The target, a transcriptional regulator from Actinomycetes, had this sequence: MSQATRWFARPYVAAESLDELRGPTRGTLTLPRRLDWGPRRPFDLNNDRHLVIMYETVLNEARQIEDVRQYINKQILVRLWDRLTLPPDVRRLWEERIPELRKRSAA

The starting design, an 88-residue minibinder, had this sequence: DVEDLIYELIKNMEIMRELLEELSEKFPDDDDEFFELRFEFKRFVYKAKVFLQEEEERKGEVSEEEIRRFNRILDKLYKKVERFVKRR

Here is the predicted structure of the unmutated complex.
């Protein structure tokens, strides 16, 4: 078994619909250590650079659906989707469950 | 061999992850430089995960040159972290 296969054996979680995603849209947010190793500084939700890495962090590190529902907002996710650096398995899982996310990166 | 290079990259990312976690206990939350170093490392990790997963899906050859390039970039980032610590 290759090391690459072991690296990606980690299960990914995705919501079944956008309506489950009720994360905050304003202010600052500190992710728990189980999601964001070592942070003491809140993300500024008005800063798109912060939002991109925060969303990448949650989508990559979430182990249960509540981690996603609590931190991801549906409108922000749709707006940022094509700007996120996500493993193919993550992108495919979410796009299969939530067709509204399907976009062409060339756009 | 390719497997050893992938193992090296993964091990080095874990070492950096542990280092940054240890440093987060020592430096204040409002340190902009430390925050930017964490951003840079997280972006690197996610790019590496995309690369490794794309190569695995091909069920074939992973480019040794590209793995070595990822390791070189990570080493440069490690040196940035070292300089950051020295300045404190």
């Amino acid at each position: 078994m290759s090391q690459a296969t072991r690296w990606f054996a980690r299960p990914y979680v995705a919501a079944e619909s956008l309506d489950e995603l009720r994360g905050p849209t304003r202010g600052t947010l500190t992710l728990p250590r189980r999601l964001d190793w070592g942070p003491r500084r809140p993300f500024d939700l008005n800063n798109d650079r912060h939002l991109v890495i925060m969303y990448e962090t949650v989508l990559n590190e979430a182990r249960q659906i509540e981690d996603v529902r609590q931190y991801i907002n549906k409108q922000i996710l749709v707006r940022l989707w094509d700007r996120l650096t996500l493993p193919p398995d993550v992108r495919r899982l979410w796009e299969e469950r939530i067709p509204e996310l399907r976009k062409r990166s060339a756009a | 061999d390719v497997e050893d290079l992938i193992y090296e990259l993964i091990k080095n990312m874990e070492i950096m992850r542990e280092l940054l976690e240890e440093l987060s206990e020592k430096f204040p939350d409002d340190d902009d430089e430390f925050f930017e170093l964490r951003f840079e490392f997280k972006r690197f990790v996610y790019k590496a995960k995309v690369f490794l997963q794309e190569e695995e899906e091909r069920k074939g050859e992973v480019s040794e040159e590209e793995i070595r390039r990822f390791n070189r970039i990570l080493d440069k980032l490690y040196k940035k972290v070292e300089r950051f610590v020295k300045r404190r």

The site on the target ran from a loop bearing Asp36, Trp37, Gly38, Pro39 and Arg41, across a helix presenting Arg49, Ile53, Glu56 and Glu61, to the segment from Thr85 to Arg92 and the aromatic pair Trp7 and Phe8. The binder laid its second helix along this surface, while its first helix reached target Trp7 and Trp37. All structures and outcomes described here were computed, and none rests on a measured affinity. Each design was made from the incumbent, the best design up to that point, and compared with it. All mutations were in the binder.

The first design combined p.Glu14Val, p.Phe39Gln and p.Gln53Tyr, and the calculation disfavored it. Binder Phe39 had rested against target Phe43, Arg49, His50 and Ile53, and binder Gln53 had hydrogen-bonded to target Asp89, whereas binder Glu14 had only grazed target Trp7. The variant could not be placed reliably on the target. Lost nonpolar packing and lost hydrogen bonds were both plausible causes.

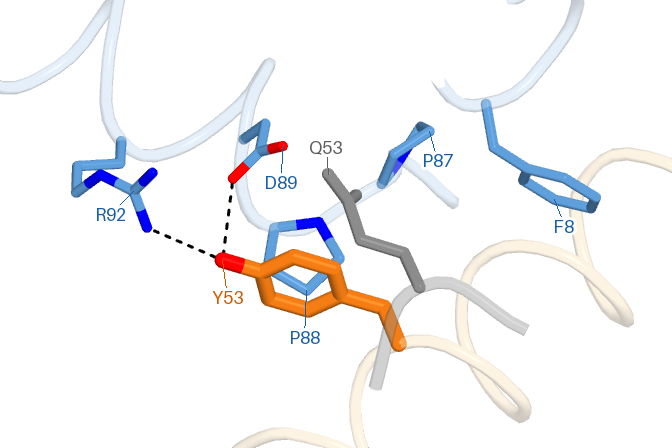
The p.Gln53Tyr site, with the old side chain gray, the new one orange, and target Phe8, Pro88 and Asp89 among the residues in blue. In every panel, a dashed line is a polar contact in that particular model; only those that persist from model to model count as bonds in the text.

With p.Asp29Ser, predicted affinity was essentially unchanged. In the binder's loop, aspartate had touched target Arg40, and serine touched target Pro39 instead, suggesting that a negative charge was dispensable here. The starting design remained the incumbent.

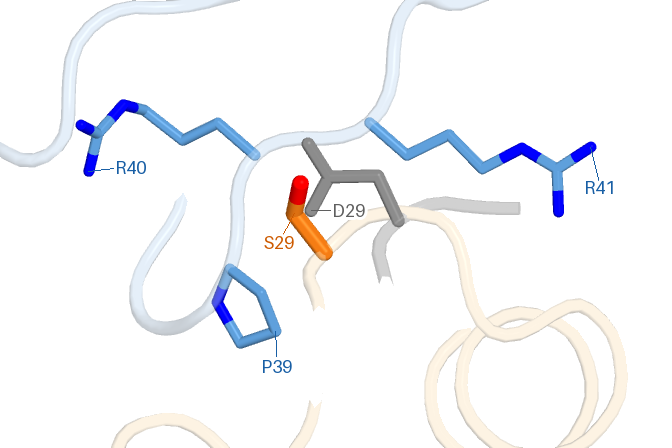
The p.Asp29Ser site beside target Pro39, Arg40 and Arg41.

Pairing p.Asp29Tyr with p.Glu56Ser made no appreciable difference to the calculation. The tyrosine spread across target Arg40, Arg41 and Pro42, while binder position 56 made no lasting contact in either form. The broader loop contact brought no evident benefit, and neither mutation was kept.

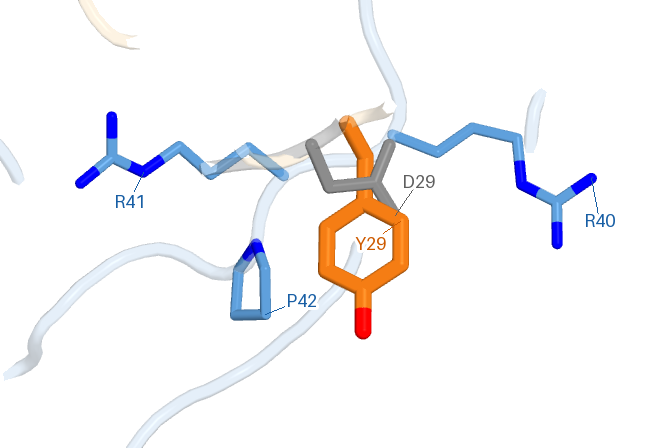
The p.Asp29Tyr site with target Arg40, Arg41 and Pro42.

The mutations p.Glu3Tyr, p.Arg17Lys and p.Gln53Asn were together expected to hurt, and no dependable complex emerged. Binder Glu3 had had no regular partner, but binder Arg17 had lain against target Trp37. Asparagine keeps glutamine's amide on a shorter arm and may have fallen short of target Asp89, although that effect was not isolated.

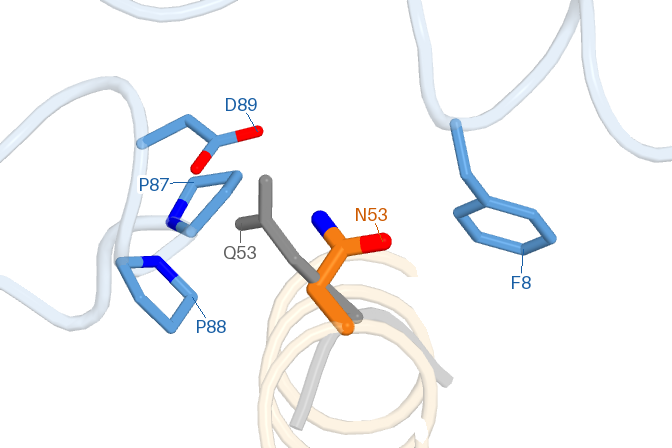
The p.Gln53Asn site among target Phe8, Pro87, Pro88 and Asp89.

A design carrying p.Phe35Arg and p.Glu36Gln had lower predicted affinity, and its placement was uncertain. Binder Phe35 had leaned on target Arg41 and His50, and binder Glu36 had formed a salt bridge with target Arg49. Adding a positive charge and removing a negative one probably suited this arginine-rich surface poorly.

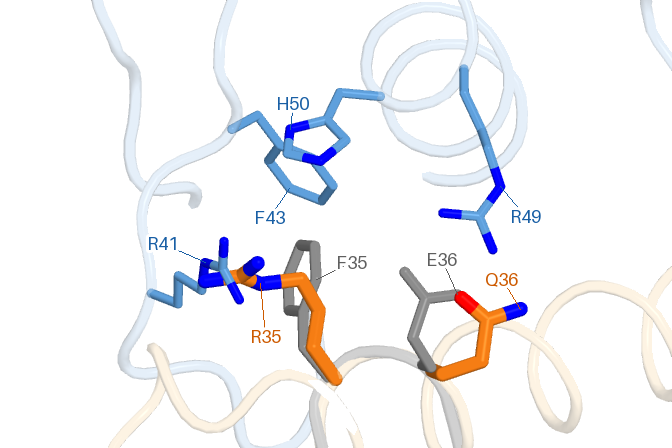
The mutations p.Phe35Arg and p.Glu36Gln, laid onto the earlier design's pose, near target Arg41, Phe43, Arg49 and His50.

Next came p.Ile10His with p.Glu36His, a combination disfavored by the calculation. Binder Ile10 had offered a nonpolar surface to target Gln3 and Trp7. Histidine is more polar, and at binder position 36 it could not supply the negative charge that had paired with target Arg49. Either change might have mattered, but no trustworthy arrangement was available to inspect.

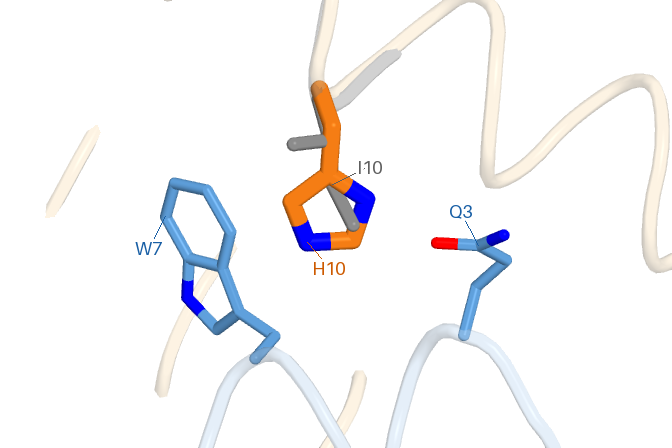
The mutation p.Ile10His, superposed on the earlier design's pose, beside target Gln3 and Trp7.

Introducing p.Glu40Asp and p.Glu54Val raised predicted affinity, and this design became the incumbent. The contacts offered little explanation: binder Asp40 only brushed target Arg49, binder Val54 touched target Pro88 more lightly than glutamate had, and binder Phe35 lost contact with target His50. Removing an acid from the neighborhood of target Asp89 may have contributed.

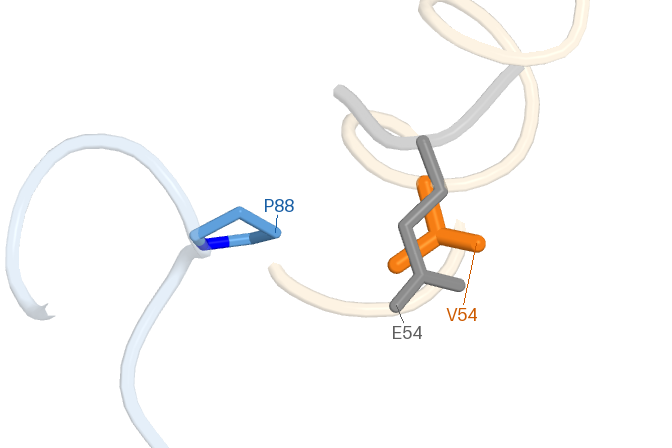
The p.Glu54Val site next to target Pro88.

The set p.Phe35Tyr, p.Lys42Arg and p.Glu57Arg was expected to hurt and yielded no well-defined complex. Binder Lys42 had paired with target Asp36 and hydrogen-bonded to target Thr57, in a space that arginine might fit less well. Binder Glu57 had formed a salt bridge with target Arg92, which the charge reversal would preclude. Binder Phe35, previously against target Pro39 and Arg41, also gained a hydroxyl, so no single cause could be assigned.

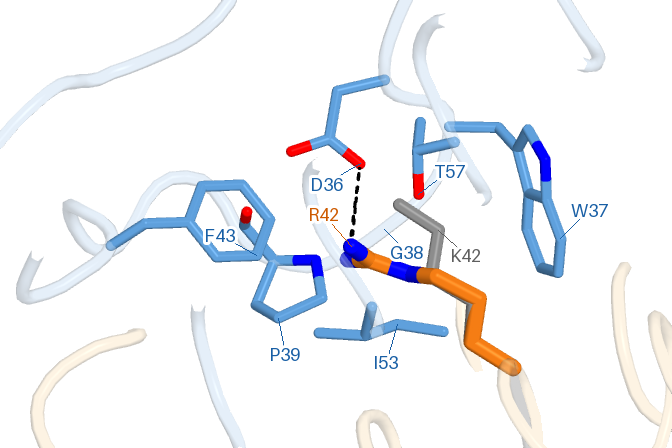
The p.Lys42Arg site with target Asp36, Trp37, Ile53 and Thr57.

On its own, p.Tyr46Leu lowered predicted affinity. The tyrosine had covered target Ile53, Glu56, Thr57 and Asn60 and hydrogen-bonded to target Trp37 and Glu61. With leucine, the binder could no longer be positioned with confidence. The ring, its hydroxyl or both therefore appeared important at the center of the interface.

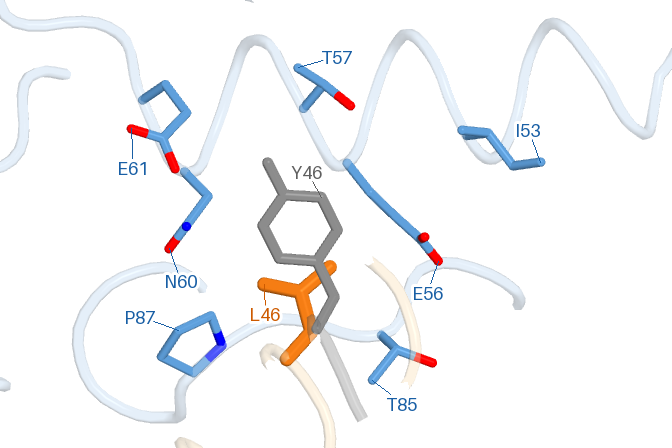
The p.Tyr46Leu site facing target Ile53, Glu56, Thr57, Asn60 and Glu61.

Together, p.Asp29Glu and p.Val50Trp were neutral in the calculation and were not carried forward. Binder Glu29 merely skimmed target Arg40 and Arg41, whereas the incumbent's aspartate had formed a salt bridge with the former. Binder Trp50 retained valine's contacts with target Thr85 and Leu86 but not Pro87, so the added bulk reached no new partner.

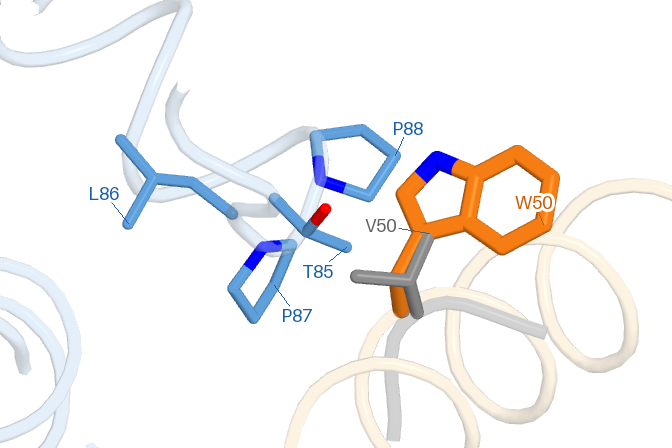
The p.Val50Trp site along target Thr85, Leu86, Pro87 and Pro88.

The design with p.Ser24Ile, p.Asp31Ser and p.Phe39Met was favored by the calculation and replaced the incumbent. Binder Ile24 settled against target Gly38 and Arg40, where serine had made only a glancing contact, and binder Ser31 just reached target Arg41. Binder Met39 lay against target His50 and Ile53, preserving the nonpolar character of phenylalanine. Elsewhere, binder Ile10 gained contact with target Trp7 and binder Glu56 hydrogen-bonded to target Thr5, although hydrogen bonds to target Gly38 and Thr57 were lost. Improved packing was a reasonable explanation, but the credit belonged to the group.

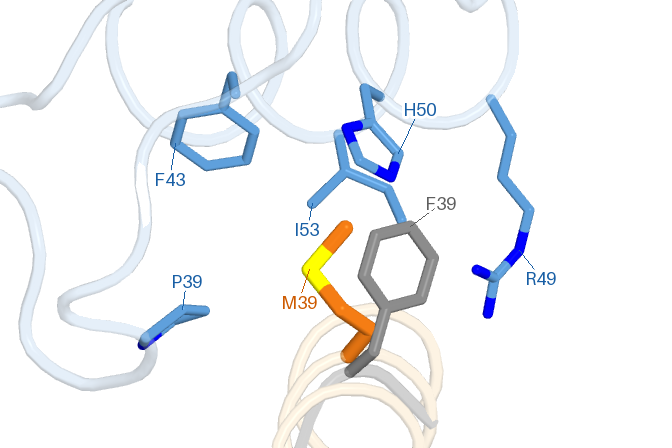
The p.Phe39Met site among target Phe43, Arg49, His50 and Ile53.

The single mutation p.Arg38Tyr gave much higher predicted affinity and was retained. In the incumbent, the arginine had only skirted the target loop from Gly38 to Arg41. Tyrosine fitted against target Trp37, Gly38 and Pro39 and hydrogen-bonded to target Asp36 and the Gly38 backbone. Binder Leu20 and Glu21 also came into contact with target Trp37, and the backbone of binder Ser31 hydrogen-bonded to target Arg41. A rigid ring with a polar tip apparently complemented this loop far better than a flexible cation close to the target's arginines.

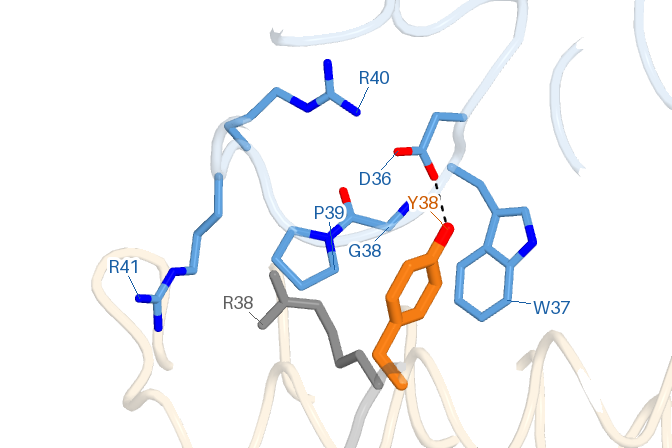
The p.Arg38Tyr site at the target loop from Asp36 to Arg41.

The pair p.Arg43Glu and p.Glu57Gln was expected to help, and both mutations passed into the incumbent. Binder Arg43 had formed a salt bridge with target Glu56 and a hydrogen bond with target Thr85; glutamate instead paired with target Arg49 and touched target Ile53. At binder position 57, glutamine gave up the salt bridge to target Arg92 but replaced a close approach of like charges with a hydrogen bond to target Asp89. Either electrostatic adjustment could have produced the gain.

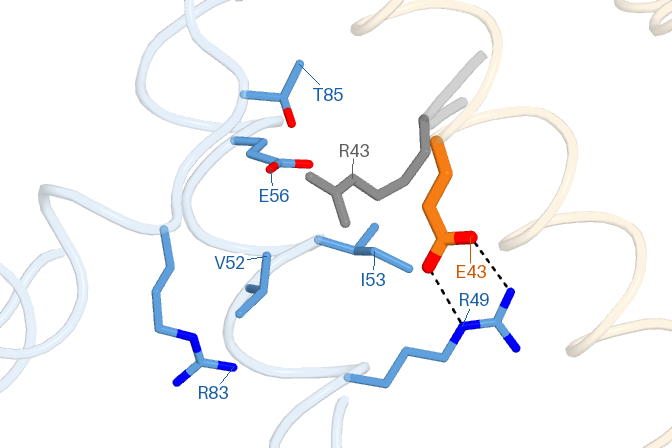
The p.Arg43Glu site with target Arg49, Ile53, Glu56 and Thr85.

When p.Phe34Leu, p.Val54Glu and p.Glu55Val were combined, predicted affinity fell and the incumbent stood. Contact loosened between binder position 34 and target Pro39, and between binder position 54 and target Pro88, while binder position 55 had no consistent partner. The backbone hydrogen bond from binder Ser31 to target Arg41 also disappeared. The result agreed with a preference for valine over glutamate at binder position 54, though that exchange had not been made alone in either direction.

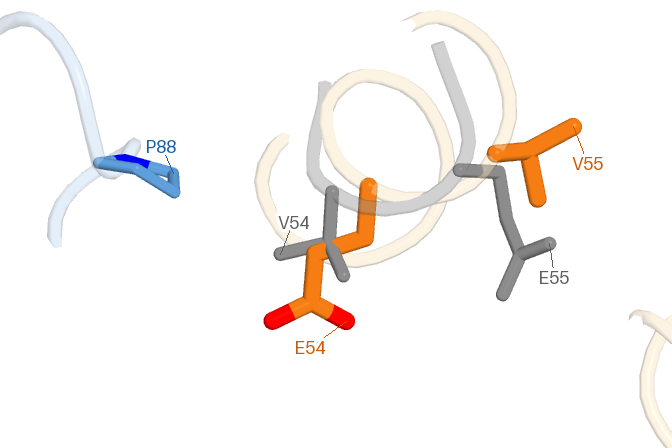
The p.Val54Glu and p.Glu55Val sites, shown with target Pro88.

The mutation p.Tyr46Phe left predicted affinity about where it was and was not adopted. Phenylalanine kept the contacts with target Glu56, Thr57, Asn60 and Thr85 while giving up the hydrogen bond to target Glu61. Set beside the leucine result in an earlier incumbent, this suggested that the broad aromatic face mattered more than the hydroxyl.

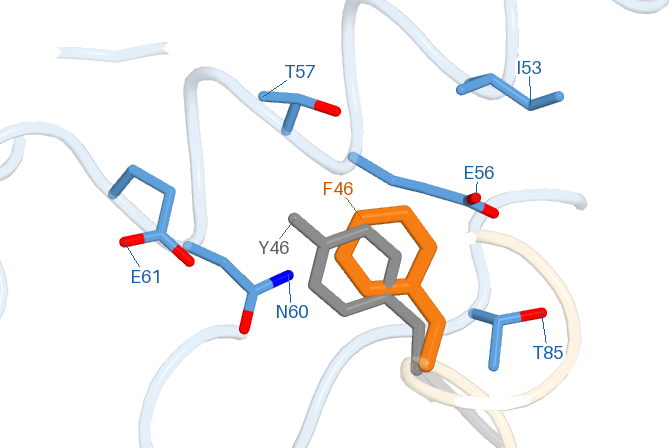
The p.Tyr46Phe site facing target Glu56, Thr57, Asn60, Glu61 and Thr85.

A design joining p.Met39Leu, p.Tyr46Phe and p.Val50Thr was expected neither to help nor to hurt, so the incumbent stayed. Binder Leu39 held target Arg49 and Ile53 but not His50, and binder Phe46 remained on the target helix without reaching target Thr85. Binder Thr50, branched like valine, kept its neighbors and added a hydrogen bond to the backbone of target Leu86. The mutations may each have been tolerated, or small gains and losses may have canceled.

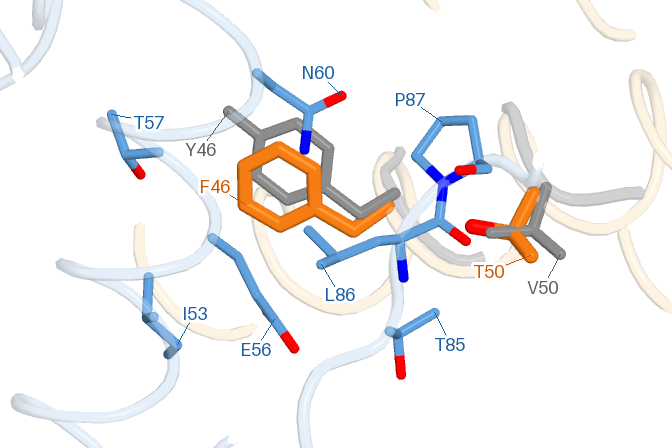
The p.Tyr46Phe and p.Val50Thr sites with target Glu56, Thr57, Asn60, Thr85, Leu86 and Pro87.

With p.Asp1Ser and p.Tyr46Phe, the calculation showed no clear preference, and the incumbent was kept. The binder's first residue had no stable target contact in either form. The phenylalanine again preserved the ring's packing without the hydrogen bond to target Glu61, and a new contact between binder Ile10 and target Ala4 brought no apparent advantage.

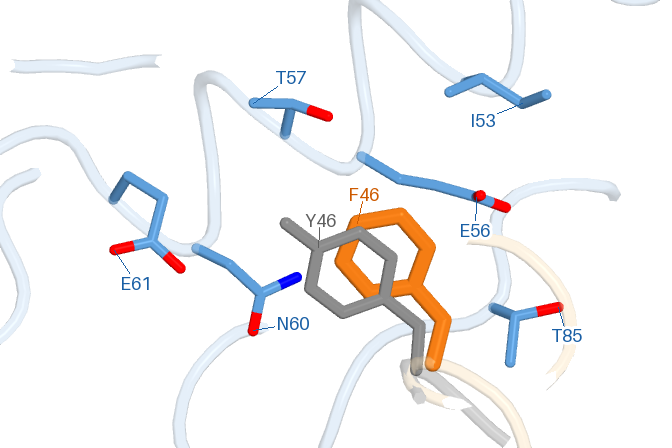
The p.Tyr46Phe site among target Ile53, Glu56, Thr57, Asn60, Glu61 and Thr85.

The best design overall thus carried p.Ser24Ile, p.Asp31Ser, p.Arg38Tyr, p.Phe39Met, p.Glu40Asp, p.Arg43Glu, p.Glu54Val and p.Glu57Gln. The calculation favored it strongly over the starting design, and its interface was predicted with confidence.

Its sequence was: DVEDLIYELIKNMEIMRELLEELIEKFPDDSDEFFELYMDFKEFVYKAKVFLQVEEQRKGEVSEEEIRRFNRILDKLYKKVERFVKRR

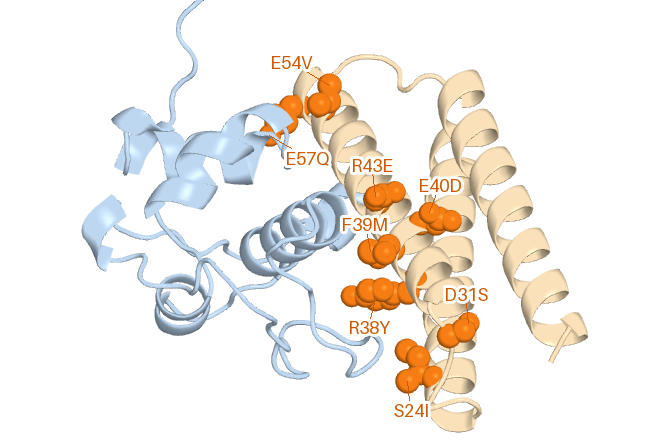
The whole final complex, with the target pale blue, the binder pale orange and the side chains that differ from the start as orange spheres.

Taken together, the predictions favored a binder whose second helix presented two aromatic anchors, both supported by single mutations. Tyrosine at binder position 38 combined packing and hydrogen bonding at the target loop around Trp37, and tyrosine or phenylalanine at binder position 46 covered the target helix around Thr57. Evidence from combined mutations was less direct. It pointed to nonpolar side chains at binder positions 10, 24, 34, 35, 39 and 54, with methionine or leucine serving at 39. It also supported acids at binder positions 36, 40 and 43 around target Arg49, lysine at binder position 42 opposite target Asp36, and glutamines at binder positions 53 and 57 beside target Asp89.

Binder positions 29 and 50 accepted varied side chains without predicted gain. The clearest choices to avoid, according to the predictions, were arginine at binder position 38 and loss of the ring at 46. More tentatively, the calculation disfavored positive charge at binder positions 35 and 57, removal of the acid at 36, a polar residue at 39, an acid at 54 and replacement of the glutamine at 53.